The target was a TniQ family protein from Bacillus.

Target sequence: MLPFFPTPYPDELFYSVCARFHESSPNLNISWTMEQLFEKERMAISFHLPRYLNKLHQNLLSDSLLNTDFLIEKSTLLPFYKVFLPRNRVDKIIYHMKSEGTKNGGIRFTAGITGNNIPTLNHLRFCPVCIRDDEEKFGEPYWHRSHQIMGVDICHIHNVKLLESSVREGIRNNLITLHKELKF

Starting minibinder sequence: DRRRNRRFFRAYIRLIRASYNGKFTRRTLREFSAIFSPSGDVSEFFIQILELLFRRSRFRRRERSR

Modelled complex:
């Protein structure tokens, strides 16, 4: 049972929420944080379409505000991808995002637009001007989901070019906040 | 279904290319809307992305016009 789990900031990527949780926790090992959140010591959190959301919800003390549907709508890229898909496919993707099991076709389709064939967006991106705005409004910078859309290389708020970080998808037990990335 | 996957691919790639090349216009939006998933579900997040792509296309056209 989690003592606390942060509420996503506006436009915050789910990976970023988990990284903020880890940074504020007493856990010295990311494996312990991953076990707390998902009951899986060795996994990678997908930037776009994360999994195991029902397990996370079961570990929360309460709260309809942080139910799985809220997390999907506010902290993932499903609201972008679902526009291109028929409803039955969207329902399958949602099921796999919530589920714990491994399913071949649905998961591979969910993990990438075409089976993980998105070659240019392996690294999280950020807007340097958003960093200042985030710090002023929320006290810390965070990863925005709107900065992670393939082919969109400018910030929709500031019209500046997005910068690529060193934070890469597919690395198991890797939870790095934007604040921590900026110090390196 | 592979045909639906190809349609999703083509729509997404066309949208990005149109924005990058300064060609995301009202015609592009109308054509894209015709390809929309039968879900018909257009989120506020997607609307924000459309606005970004339109502004980016307008900025690219102004750069070319000197």
């Amino acid at each position: 049972m989690l003592p606390f789990f942060p509420t996503p900031y506006p436009d915050e990527l789910f990976y970023s929420v988990c990284a903020r949780f880890h940074e504020s926790s007493p856990n010295l090992n990311i494996s312990w944080t991953m076990e707390q959140l998902f009951e899986k010591e060795r996994m990678a959190i997908s930037f776009h379409l994360p999994r195991y959301l029902n397990k996370l919800h079961q570990n929360l003390l309460s709260d309809s505000l942080l139910n799985t549907d809220f997390l999907i709508e506010k902290s993932t890229l499903l609201p972008f991808y679902k526009v291109f898909l028929p409803r039955n496919r969207v329902d399958k993707i949602i099921y796999h995002m919530k589920s714990e099991g491994t399913k071949n076709g649905g998961i591979r389709f969910t993990a990438g637009i075409t089976g993980n064939n998105i070659p240019t967006l392996n690294h999280l991106r950020f807007c340097p001007v958003c960093i200042r705005d985030d710090e002023e409004k929320f006290g810390e910078p965070y990863w925005h989901r709107s900065h992670q859309i393939m082919g969109v290389d400018i910030c929709h708020i500031h019209n500046v070019k997005l910068l690529e970080s060193s934070v890469r998808e597919g690395i198991r037990n890797n939870l790095i906040t934007l604040h921590k990335e900026l110090k390196f | 279904d592979r045909r639906r996957n190809r349609r999703f691919f083509r729509a997404y790639i066309r949208l990005i290319r149109a924005s990058y090349n300064g060609k995301f216009t009202r015609r592009t939006l109308r054509e894209f809307s015709a390809i929309f998933s039968p879900s018909g579900d257009v989120s506020e997040f997607f609307i924000q992305i459309l606005e970004l792509l339109f502004r980016r296309s307008r900025f690219r056209r102004r750069e070319r016009s000197r």

All structures were computer models, and every effect on binding was predicted from them rather than measured.

The first mutant, S37E in the binder's second helix, was expected to leave affinity about unchanged. Neither it nor the starting design had a reliable placement on the target, so the added negative charge had no identifiable partner. The starting design remained the template.

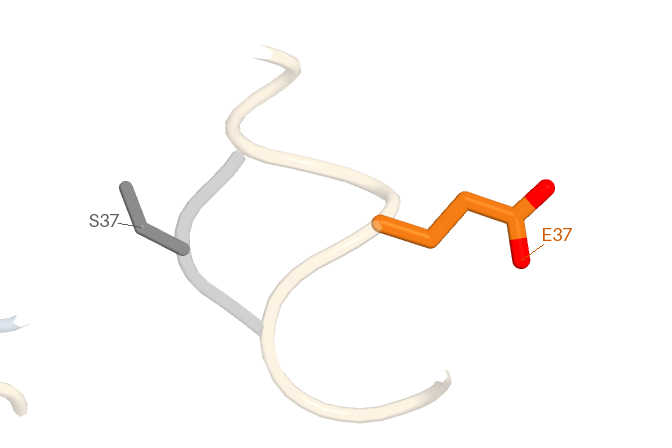
S37E, with the old binder overlaid on the new pose and no target residue near enough to draw; in the close-ups, old side chains are gray, new ones orange and target residues blue. Here and below, any dashes link polar atoms that lie close in one sampled model; the description keeps to bonds found in a majority of the models.

F8M+F46Y, in the first and third helices, was expected to reduce affinity. One swap replaced a ring with a flexible chain and the other added a polar hydroxyl, but the binder's position remained too uncertain to implicate either.

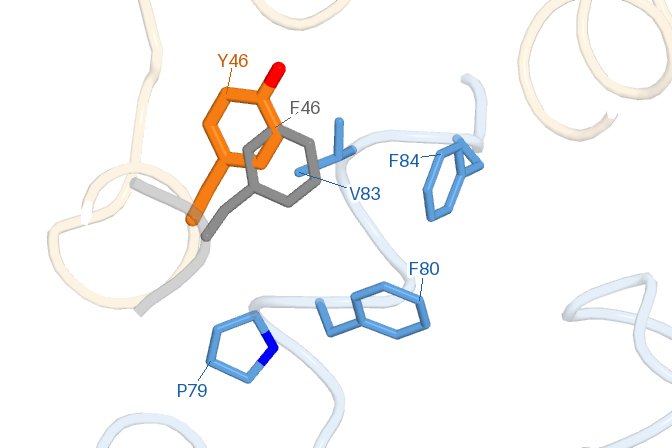
F46Y beside target Pro79, Phe80, Val83 and Phe84.

For F32L+R56A, the prediction was reduced affinity. The mutant gave up an aromatic ring in the second helix and a positive charge in the third, with no dependable contacts before or after to explain the decline.

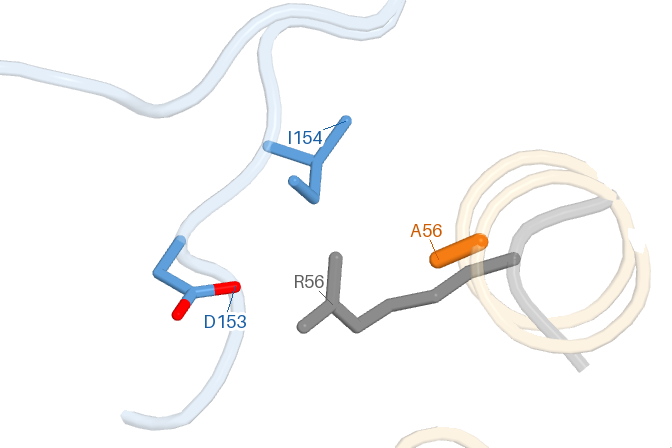
R56A beside target Asp153 and Ile154.

Y12V+S43I was expected to lower affinity. It shrank a first-helix aromatic and removed a hydroxyl from the loop before the third helix. The binding mode stayed unresolved.

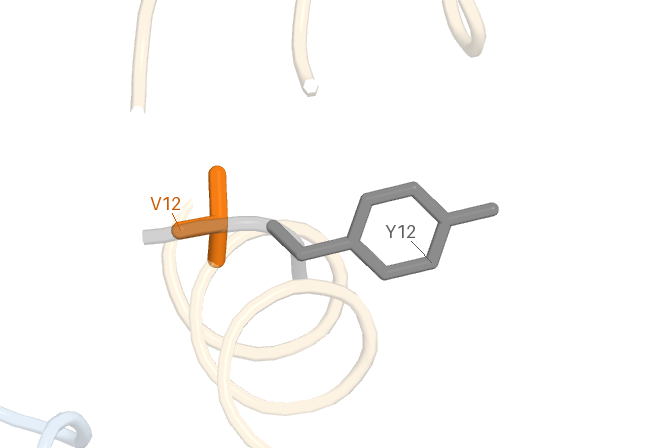
Y12V, with the old binder overlaid on the new pose and no target residue within drawing range.

F8L alone made little difference to expected affinity. Where the binder's Phe8 had no trustworthy placement, Leu8 grazed target Phe84. This marginal hydrophobic contact brought no clear benefit, and the swap was not retained.

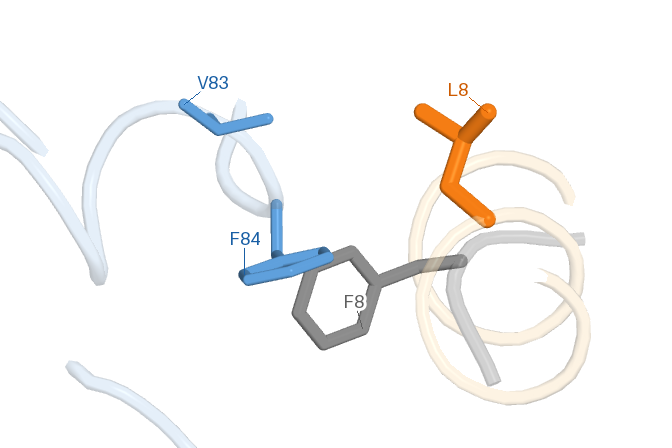
F8L near target Val83 and Phe84, with the old binder overlaid on the new pose.

Y20K+F45A was predicted to reduce affinity. Aromatic rings in the first and third helices gave way to a charged chain and a methyl group. Lost hydrophobic surface may have mattered, although neither model settled on a site.

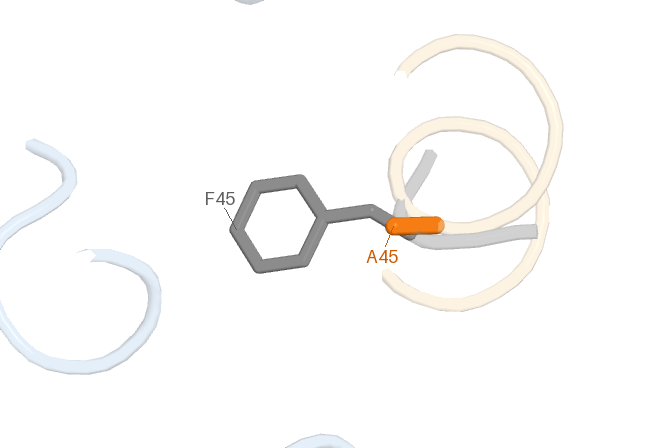
F45A, with the old binder overlaid on the new pose and no target residue close enough to show.

With N5F+S37L, expected affinity stayed about level. The template had offered no reliable contacts, whereas the new Phe5 in the first helix lay against target Phe84, Leu85, Gly112, Ile113 and Ile118. Leu37 found no consistent partner. A ring suited that largely nonpolar patch, but plausible packing did not translate into a gain, and the template was unchanged.

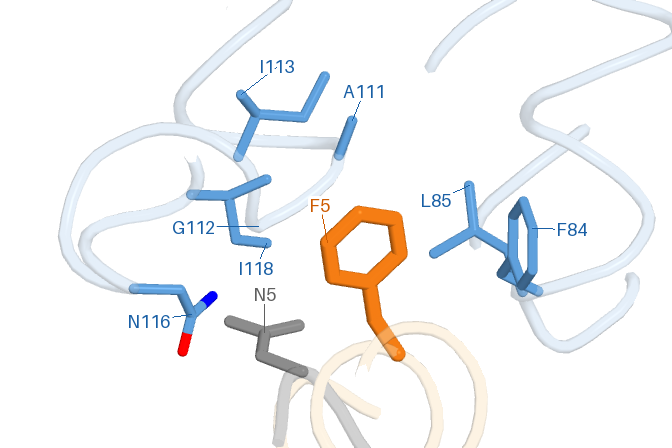
N5F among target Phe84, Leu85, Ala111, Gly112, Ile113, Asn116 and Ile118.

R4A+R56K was expected to reduce affinity. It removed a charge from the first helix and exchanged a guanidinium for an amine in the third. With both models poorly placed, the contacts offered no explanation.

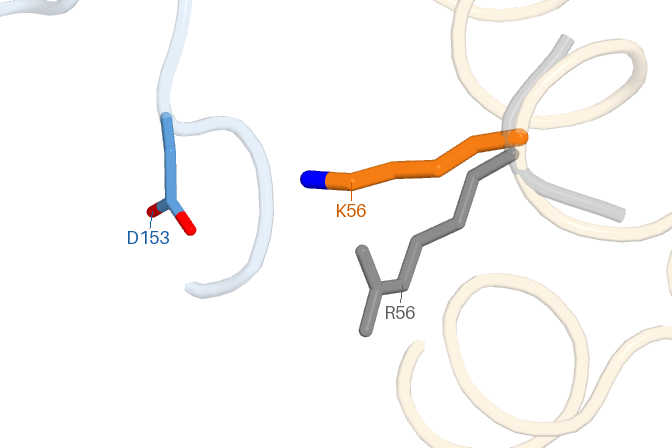
R56K near target Asp153, with the old binder overlaid on the new pose.

Reduced affinity was the forecast for D1W+I16Y. Bulky aromatics at the amino terminus and in the first helix left the binder as uncertainly positioned as before, and the starting design remained the template.

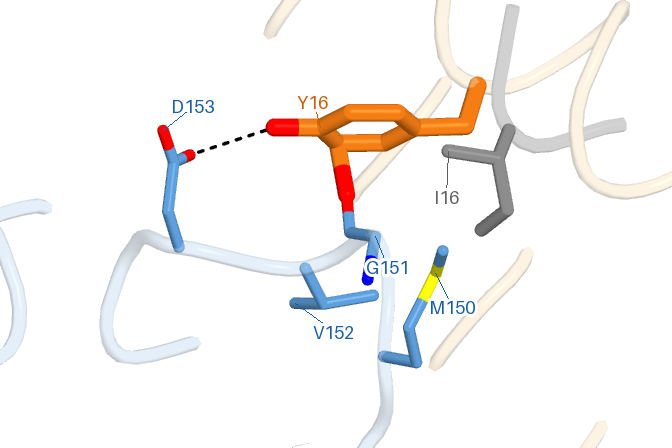
I16Y beside target Met150, Gly151, Val152 and Asp153.

D41N+L52I was expected to enhance affinity. Previously undefined contacts now became clear. Asn41, in the loop before the binder's third helix, hydrogen-bonded to the backbone of target Lys82 and Leu85 and rested against Lys82. Ile52, within that helix, packed against target Val152, Ile154 and His156.

Unlike aspartate, asparagine can donate side-chain hydrogen bonds, which may have suited backbone carbonyls near the end of the target helix. Isoleucine kept position 52 hydrophobic while altering its shape. Neither swap was tested alone, so the credit belonged to the pair, and this mutant became the template.

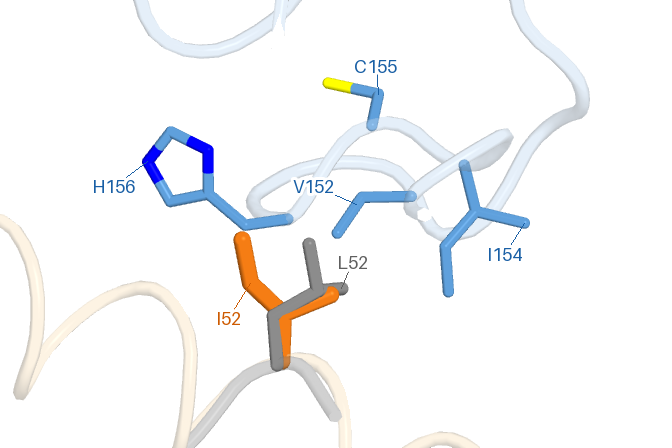
L52I beside target Val152, Ile154, Cys155 and His156.

F8L+F59I was predicted to enhance affinity. Leu8 packed against target Phe84 as Phe8 had, and Ile59, in the third helix, took over the contact of Phe59 with target Asn159. Smaller aliphatic side chains could thus serve both sites, but the unchanged partners did not explain the gain. F8L had been neutral only in the poorly placed starting design, so that result could not establish F59I as the cause. Both swaps entered the template.

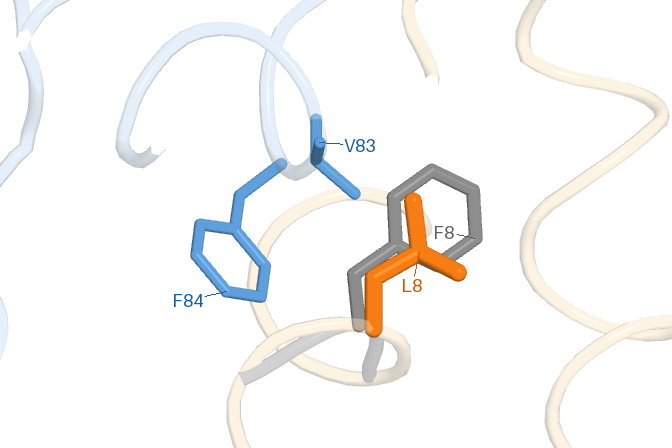
F8L beside target Val83 and Phe84.

F45Y+R55K was expected to reduce affinity sharply. The binder's Phe45 had nestled among target Leu77, Pro79, Phe80, Arg145, Ser146 and Ile149. Tyr45 kept most of this packing, with a hydrogen bond to the Ser146 backbone replacing the packing on that residue. Lys55 preserved the hydrogen bond of Arg55 to the backbone of target His156 and also leaned on that histidine.

Elsewhere, binder Leu8 and Phe36 lost target Phe84, and Ile16 lost target Met150, while binder Asn5 and Ile13 gained target Phe84 and Ile118, respectively. Accommodating a hydroxyl in the mostly nonpolar pocket may have shifted the binder, although a contribution from Lys55 could not be excluded. Despite its new hydrogen bond, the mutant was set aside.

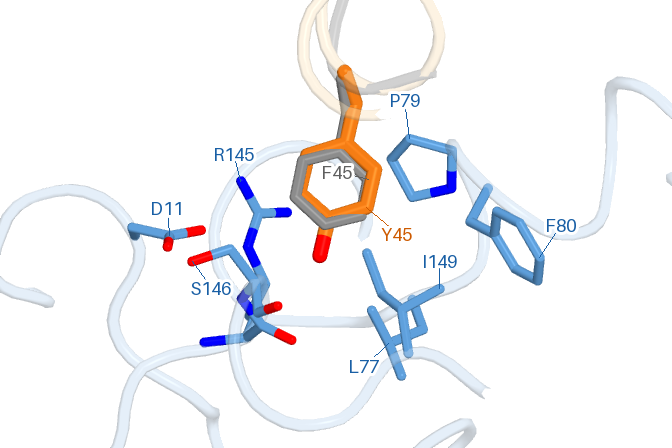
F45Y among target Asp11, Leu77, Pro79, Phe80, Arg145, Ser146 and Ile149.

Y20R was expected to enhance affinity. In the binder's first helix, Tyr20 had hydrogen-bonded to target Asp153 and the backbone of Gly151 while packing on Asp153. Arg20 retained the backbone bond and the packing, and engaged Asp153 through a salt bridge. Binder Arg56 also came to rest on Asp153, whereas Gln48 and Ile52 lost their packing on target His156 and Ile154, respectively.

The gain belonged to this single swap and probably reflected arginine's ability to complement the carboxylate while still reaching the backbone. Lysine here had accompanied a predicted decline, but in the starting design and together with F45A, so it was no direct comparison. Y20R joined the template.

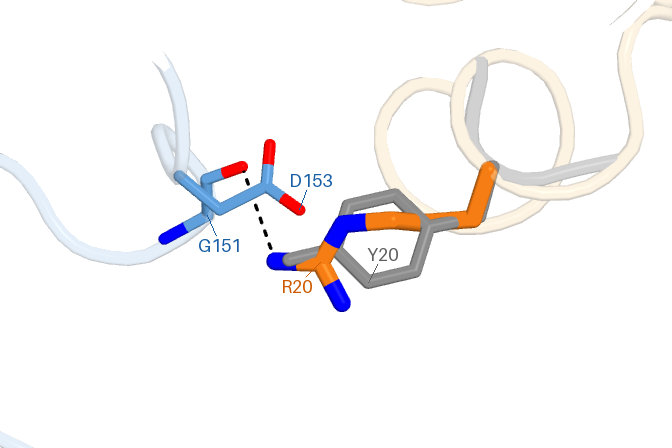
Y20R beside target Gly151 and Asp153.

For I16V+F46A, affinity was expected to fall. The binder's Ile16 had touched target Met150 and Gly151, but the shorter Val16 reached only Gly151. Phe46 had covered target Phe80, Val83 and Phe84, whereas Ala46 merely brushed Pro79 and Val83. Both swaps withdrew hydrophobic packing, a likely cause of the decline, and neither was kept.

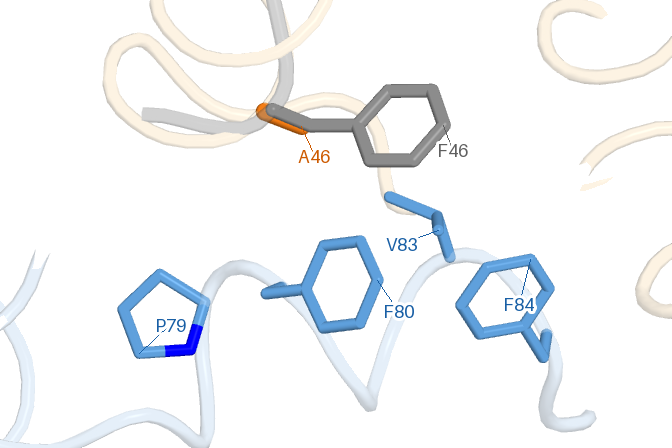
F46A beside target Pro79, Phe80, Val83 and Phe84.

A large reduction in affinity was predicted for I52Q+L53H. In the template, Ile52 packed on target Val152 and His156, while Leu53 only skimmed target Gly151. With both third-helix residues made polar, the binder no longer had a reliable placement. Losing the nonpolar contact at position 52 was a plausible cause, but histidine at 53 might also have disturbed the binder's own packing. The template stood.

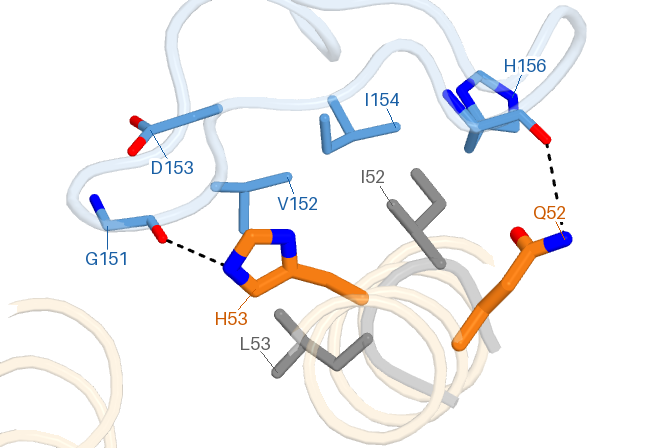
I52Q+L53H near target Gly151, Val152, Asp153, Ile154 and His156.

F46I+Q48F was expected to reduce affinity greatly. Binder Phe46 had lain against target Phe80, Val83 and Phe84, and Gln48 had hydrogen-bonded to target His156; the mutant had no well-defined binding mode. Isoleucine may have covered the aromatic patch poorly, and a phenylalanine side chain could not reproduce the hydrogen bond. Their separate effects were unknown, and both were discarded.

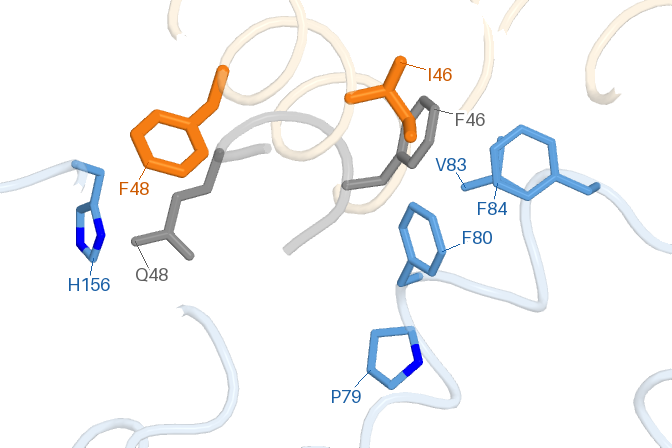
F46I+Q48F near target Pro79, Phe80, Val83, Phe84 and His156.

The best design was therefore the template carrying F8L+Y20R+D41N+L52I+F59I. It had a confidently modelled interface and was expected to bind far more strongly than the starting design.

Final sequence: DRRRNRRLFRAYIRLIRASRNGKFTRRTLREFSAIFSPSGNVSEFFIQILEILFRRSRIRRRERSR

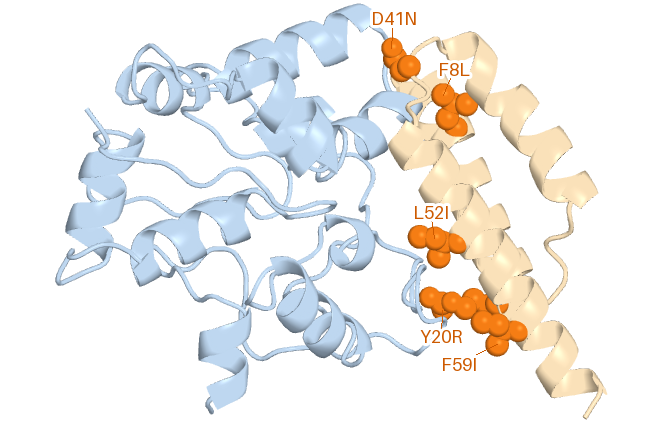
The final complex, with the target in pale blue, the binder in pale orange and side chains differing from the start as orange spheres.

Overall, the predictions favored a hydrophobic center covering the target's Pro79–Phe84 stretch and Ile149–Val152 segment. Binder Phe45 filled the pocket beside target Leu77, Phe80 and Ile149, and Phe46 covered Phe80, Val83 and Phe84. Binder Phe9 and Tyr12 spanned target Phe84 and Met150, with Tyr12 also bonding to the Met150 backbone. Isoleucines at binder positions 13, 16, 49 and 52 extended the nonpolar surface, and aliphatic residues sufficed at 8 and 59. Of these, Phe9, Ile13 and Ile49 were never varied, so their roles rested on the modelled contacts alone.

Around this center, the predictions favored matched polar groups: binder Asn41 and Ser43 for the target backbone at Lys82, Leu85 and Pro79, Gln48 and Arg55 for target His156, and Arg20 and Arg56 for salt bridges with target Asp153, although Arg56 also lay near the like charge of target Lys161. Arginine at 20 was the only gain traced to a single swap. The changes to avoid, all inferred from paired swaps, were shrinking or hydroxylating Phe45 or Phe46, departing from isoleucine at 16, making positions 52 and 53 polar, and removing the hydrogen-bonding side chain at 48.